Side-chain changes in a nanobody modelled against TusB

The target was the sulfurtransferase complex subunit TusB from an uncultured Pseudoteredinibacter sp., possibly a single domain of it: MSSLHTINTQQTEAMQHCSTCCTSKDAILFFADGVLHTLIQKEMAALKQKGIALYVLSDDLIARGLPTDSSLVQAINYDRWVDLTASYKNSVNWS

The starting binder was a nanobody (VHH) of 113 residues: DVQLVESGGGLVQPGGSLRLSCAASESILSRATVAWYRQGPGEQRELVAVIDTRGTTLYADSVKGRFTISRDNAKNMVYLLMSNLRPEDTAVYYCNRLRRSPWGQGTQVTVSS

The site on the target comprised T12, E13, Q16, D33, L36, H37, L39, E43, A63 and R64 in helices, and Q10, I40, G65, L66, P67, D69 and S70 in loops. Both chains were numbered sequentially, without an antibody scheme. All structures were computed, and each outcome came from comparing predicted interfaces, with nothing measured.

In the starting model, the binder's CDR2 lay across much of this site, while T33 in CDR1 hydrogen-bonded to the backbone of target R64 and L98 in CDR3 rested against target L39 and L66. From the framework, binder K64 reached target T12 and E13, and binder D61 sat near the like-charged target E43. This design served as the first lead.

With T57→D, the binder's predicted hold on the target was essentially unchanged. In CDR2, T57 had only grazed target Q10 and L36, and the aspartate grazed Q10 alone, while neighbouring binder L58 picked up a contact with Q10. The position seemed peripheral enough to accept a charge without benefiting from it. The change was not kept.

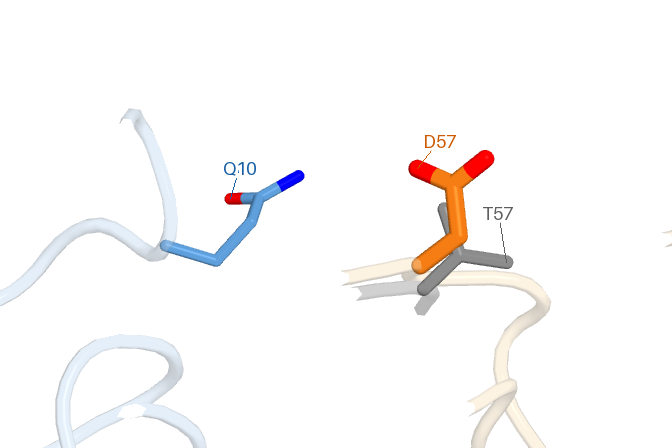
Binder T57→D beside target Q10, with the old side chain in gray, the new one in orange and the target's residues in blue. In every panel, a dashed line is a polar contact in that particular model; the discussion ignores those that don't recur across predictions.

The D52→G/L58→G/L98→I candidate was predicted to underperform the current lead by a wide margin. Binder D52 had formed a salt bridge with target R64, binder L58 had covered target L36, H37 and I40, and binder L98 had met target L39 and L66. The candidate could not be placed reliably on the target. Glycine removes a side chain and makes the backbone more flexible, so either CDR2 change could have been costly, but their effects were not separated from that of the isoleucine.

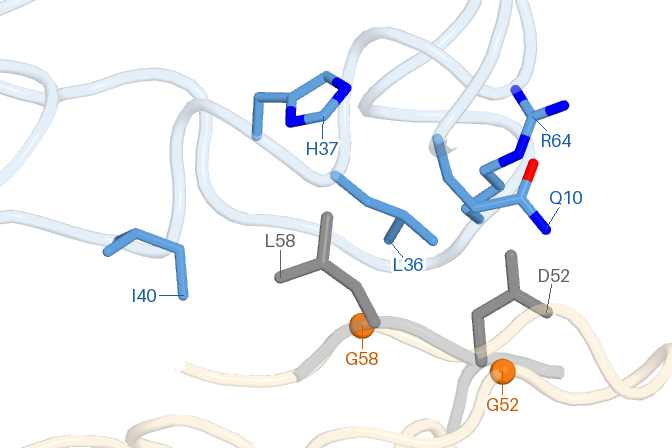
Binder L58→G and D52→G, laid onto the earlier design's pose, with target Q10, L36, H37, I40 and R64.

Judged against the current lead, the modelled hold of R54→D/Y59→L/R99→Y was far looser. In CDR2, R54 had leaned on target R64 despite their shared positive charge. Binder Y59 had only brushed target I40, as binder R99 had target Q41. An aspartate near R64 might look like a way to turn repulsion into attraction, yet no dependable binding arrangement emerged. The old contacts did not explain a loss this large.

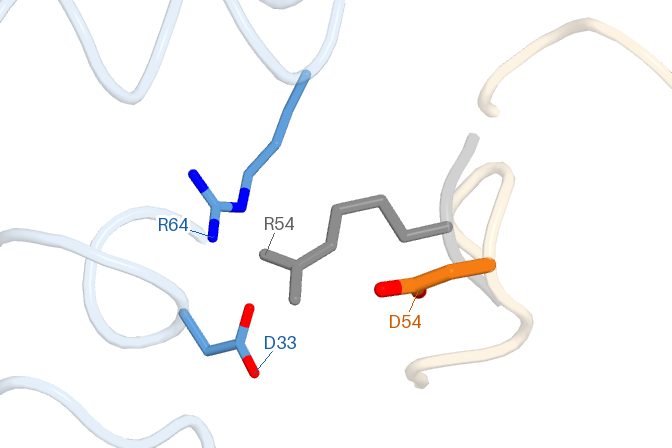
Binder R54→D with target D33 and R64.

With T56→Y, the predicted hold loosened drastically. This CDR2 threonine had nestled against target Q10, D33 and L36, where a small, partly polar side chain suits a mixed surface. The tyrosine version had no well-defined position on the target. Its much larger ring probably could not fit the space the threonine had occupied.

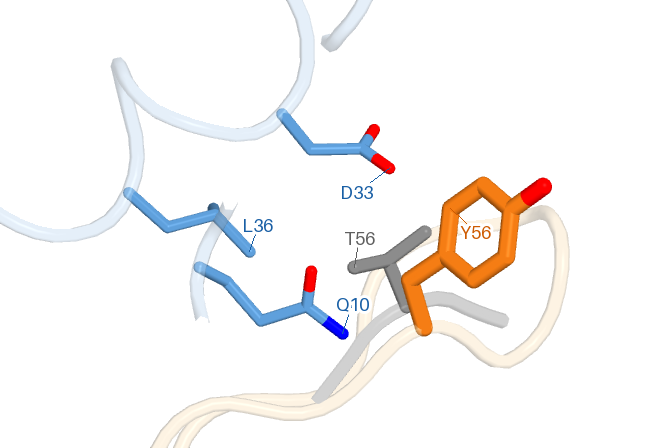
Binder T56→Y, laid onto the earlier design's pose, with target Q10, D33 and L36.

The computed binding of D52→A fell far short of the current lead's. Alanine removed the carboxylate that had paired with target R64 and left only a methyl group to lie against the arginine. The model no longer settled on a complex. Because this change came alone, it pointed to the binder's aspartate as an anchor, probably through its salt bridge.

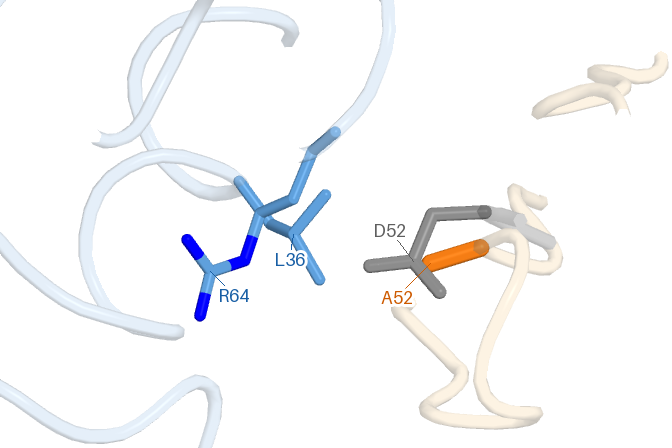
Binder D52→A with target L36 and R64.

Compared with the current lead, D52→V/T56→A/Y59→Q had a plainly looser predicted hold. Binder V52 gave up the salt bridge but made nonpolar contact with target L36, R64 and L66. Binder A56 only skimmed target Q10, D33 and L36, where threonine had sat snugly, and binder Q59 lost the tyrosine's faint touch on target I40. The complex remained defined, perhaps because valine's packing partly made up for the missing charge, although no candidate tested valine alone.

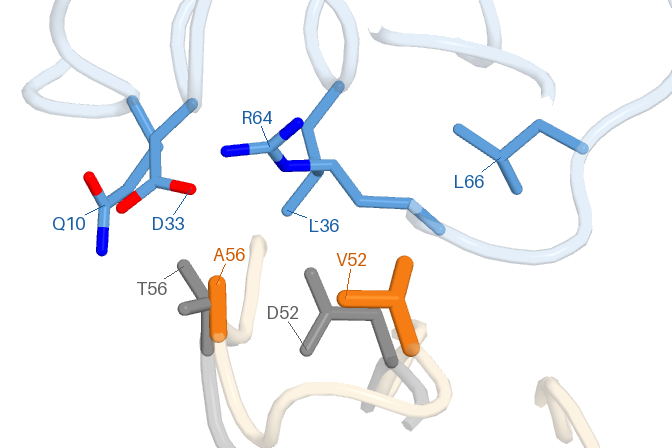
Binder D52→V and T56→A with target Q10, D33, L36, R64 and L66.

With D52→N, the binder's hold was predicted to loosen severely. Asparagine has nearly the size and shape of aspartate and can still form hydrogen bonds, but it is neutral and cannot make a salt bridge with target R64. No trustworthy placement was found. This close comparison suggested that the negative charge itself mattered at binder position 52.

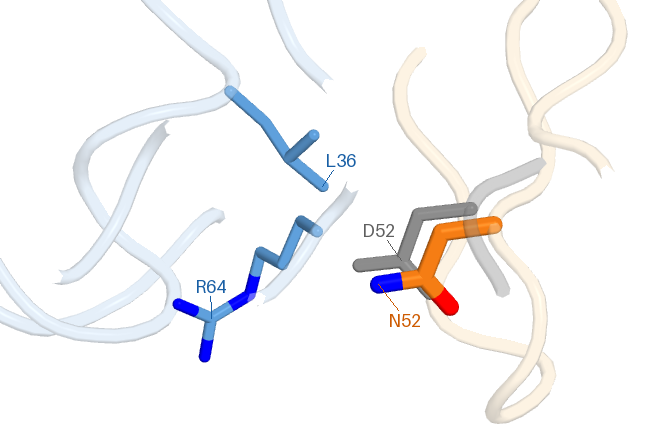
Binder D52→N, laid onto the earlier design's pose, with target L36 and R64.

The T53→V/T56→S/L58→W candidate greatly underperformed the current lead in predicted binding. All of these changes lay in CDR2. Valine replaced a threonine that had scarcely reached target A63 and R64, serine took a methyl group from the residue facing target Q10, D33 and L36, and tryptophan added bulk over target L36, H37 and I40. Crowding by the tryptophan was plausible, but the complex was too uncertain to show it.

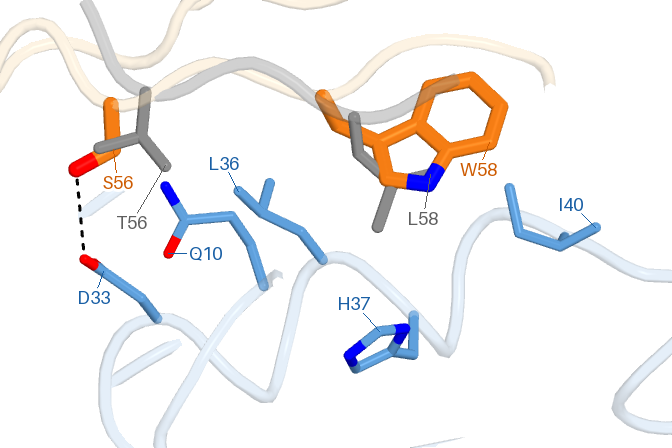
Binder L58→W and T56→S with target Q10, D33, L36, H37 and I40.

Set against the current lead, the expected hold of D52→Y/T56→Q/L98→W was much looser. The candidate lost the acid facing target R64, lengthened the residue beside target Q10, D33 and L36, and put a large ring system where leucine had met target L39 and L66. Its position on the target was unresolved. Losing D52 had been damaging by itself, so this result said little about the glutamine or tryptophan.

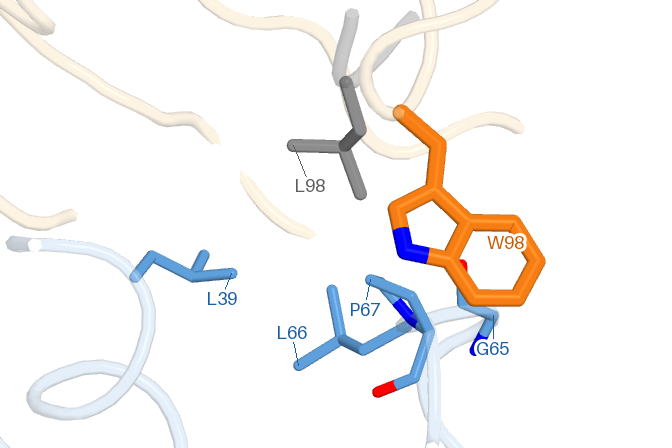
Binder L98→W, laid onto the earlier design's pose, with target L39, G65, L66 and P67.

With D52→H, the modelled hold loosened sharply. Histidine is bulkier than aspartate and usually neutral or positive, which makes it a poor substitute in a salt bridge with target R64. Again there was no convincing complex, consistent with that arginine favoring an acidic partner.

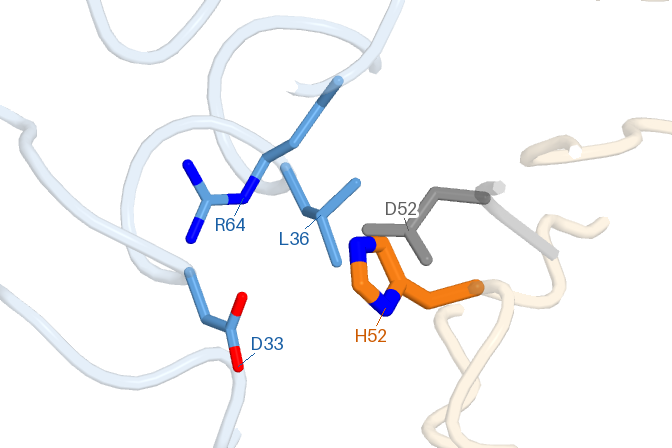
Binder D52→H with target D33, L36 and R64.

The predicted binding of R99→H paralleled that of the current lead. This CDR3 arginine had made only glancing contact with target Q41, and the histidine made no consistent contact with the target. There was apparently little to lose here in this design, and the arginine was retained.

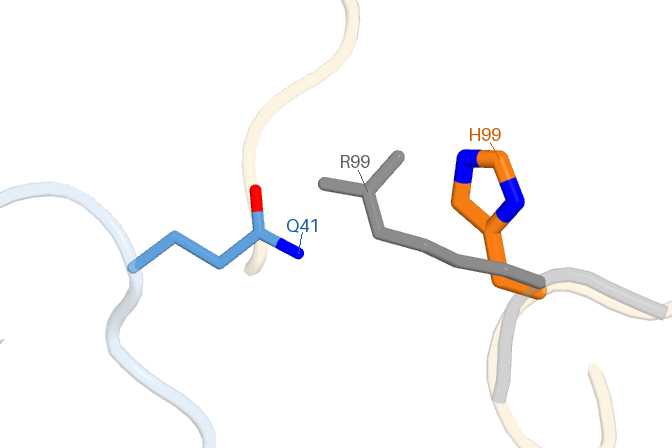
Binder R99→H with target Q41.

Judged against the current lead, the computed hold of L98→M was neither clearly firmer nor looser. Methionine lay against target L39 and L66 just as leucine had, so this nonpolar patch seemed to accept a more flexible hydrophobic side chain. Elsewhere, the salt bridge between binder K64 and target E13 disappeared with no evident net cost. The starting design remained the lead.

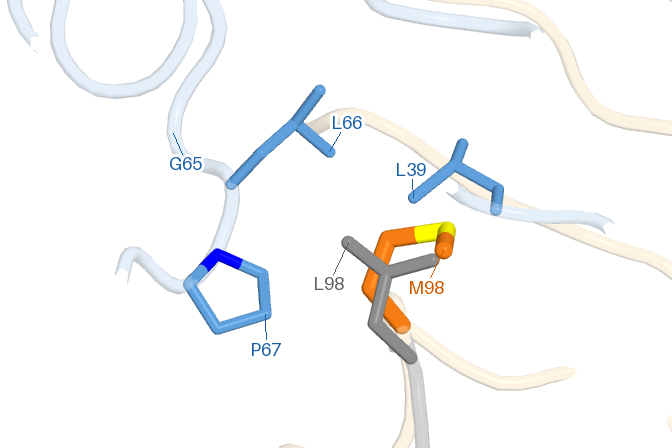
Binder L98→M with target L39, G65, L66 and P67.

With D52→Y/T56→A/L58→I, the predicted hold became far looser. Within CDR2, the changes removed the charge paired with target R64, shortened the side chain against target Q10, D33 and L36, and moved the branch point of the one covering target L36, H37 and I40. No reliable new contacts could be read. The missing aspartate may have been enough to explain this, leaving the isoleucine's effect unknown.

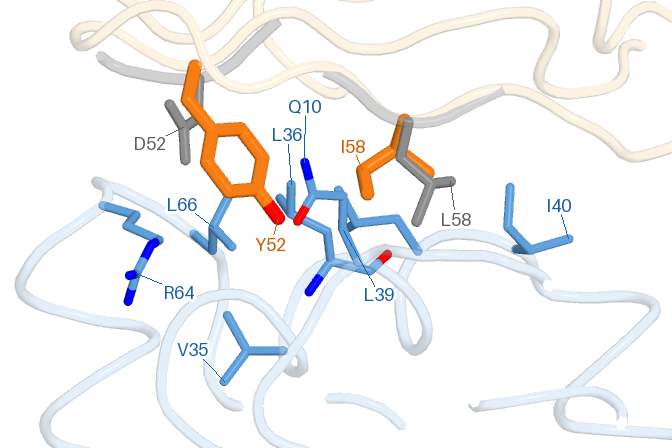
Binder D52→Y and L58→I, laid onto the earlier design's pose, with target Q10, V35, L36, L39, I40, R64 and L66.

The L58→W candidate was predicted to bind far less well than the current lead. Leucine had fitted against target L36, H37 and I40, whereas the tryptophan version could not be positioned with confidence. Both side chains are hydrophobic, so size and shape were the likely problem. This change could also have accounted for the earlier result with T53→V/T56→S/L58→W.

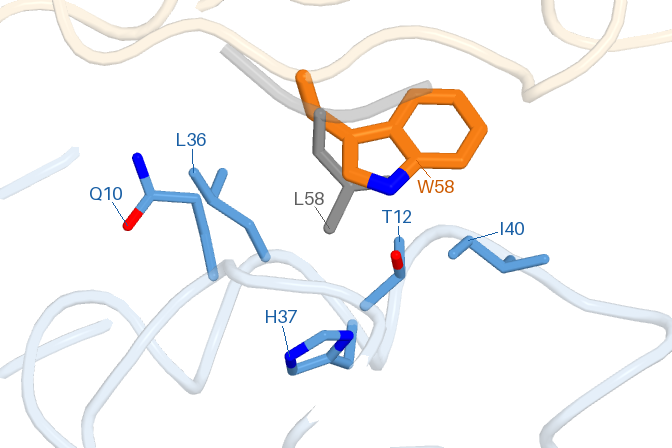
Binder L58→W with target Q10, T12, L36, H37 and I40.

Relative to the current lead, the predicted hold of L98→V was plainly firmer. The shorter valine kept leucine's contacts with target L39 and L66. The gains appeared elsewhere: binder R99 now lay against target P67 and formed a salt bridge with target D69, and binder L58 reached target Q10. A compact residue may have let CDR3 settle closer to the target loop, which the longer leucine and methionine apparently had not allowed. This candidate became the current lead.

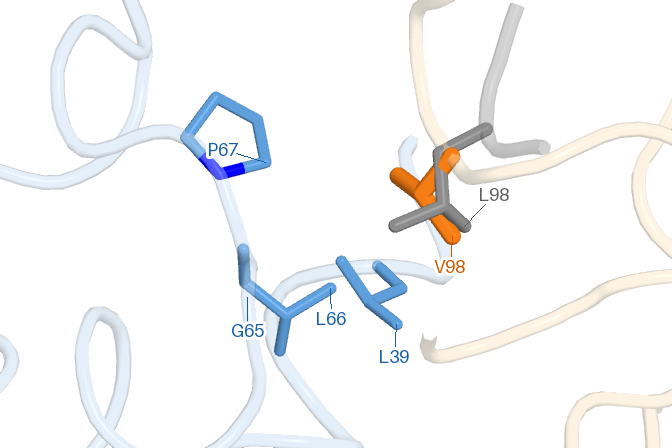
Binder L98→V with target L39, G65, L66 and P67.

With I28→V/T33→A/T53→I, the modelled hold tightened greatly over that of the current lead. In CDR1, position 28 made no lasting target contact before or after. Binder A33 stayed against target L66, and the threonine's hydrogen bond to the R64 backbone gave way to a backbone-to-backbone bond with target G65. In CDR2, where T53 had hardly reached target A63 and R64, I53 packed against A63, R64 and G65 and made its own backbone bond to R64. Binder L58 lost its contact with target Q10.

A smaller residue at 33 and a larger nonpolar one at 53 may together have allowed the backbones to meet, but none of these changes was tested alone. All were carried forward along with V98.

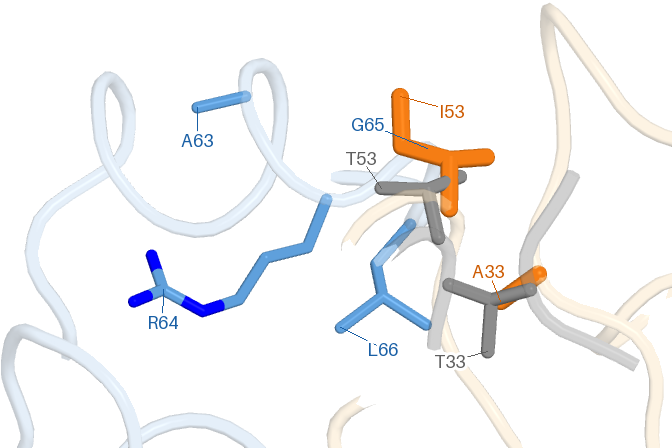
Binder T33→A and T53→I with target A63, R64, G65 and L66.

The best design overall was therefore I28→V/T33→A/T53→I/L98→V, with a confidently modelled interface and predicted binding far above that of the start: DVQLVESGGGLVQPGGSLRLSCAASESVLSRAAVAWYRQGPGEQRELVAVIDIRGTTLYADSVKGRFTISRDNAKNMVYLLMSNLRPEDTAVYYCNRVRRSPWGQGTQVTVSS

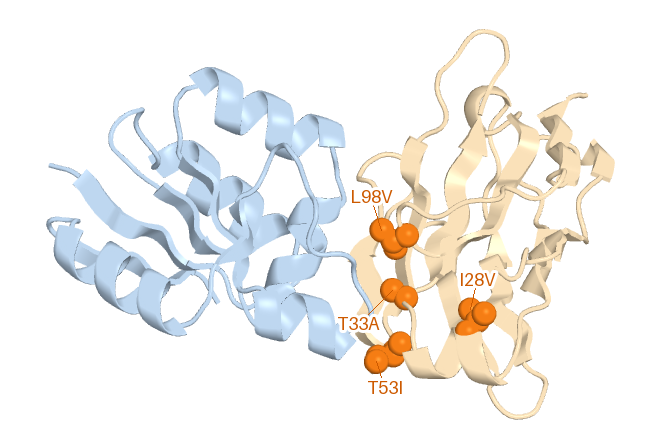
The whole final complex, with the target in pale blue, the binder in pale orange and the side chains that differ from the start as orange spheres.

Taken together, the predictions favored a binder that fitted closely along target A63 to P67 and offered R64 an acidic partner. Binder D52 supplied that salt bridge, even while lying near the like-charged target D33. Small A33 and nonpolar I53, favored as part of a combined change, made backbone hydrogen bonds to target G65 and R64. Compact, hydrophobic V98 covered target L39, L66 and P67, supported by binder V50 on L39 and R99 on P67. Across the site, the models favored keeping small T56 against target Q10, D33 and L36, and medium-sized aliphatic L58 against target L36, H37 and I40.

The salt bridges to target E13 and D69 were absent from the final model and appeared dispensable, while like-charge neighbours at binder R54 and D61 were tolerated. The clearest things to avoid, according to the predictions, were losing the negative charge at binder position 52 and placing large aromatic side chains at 56 or 58.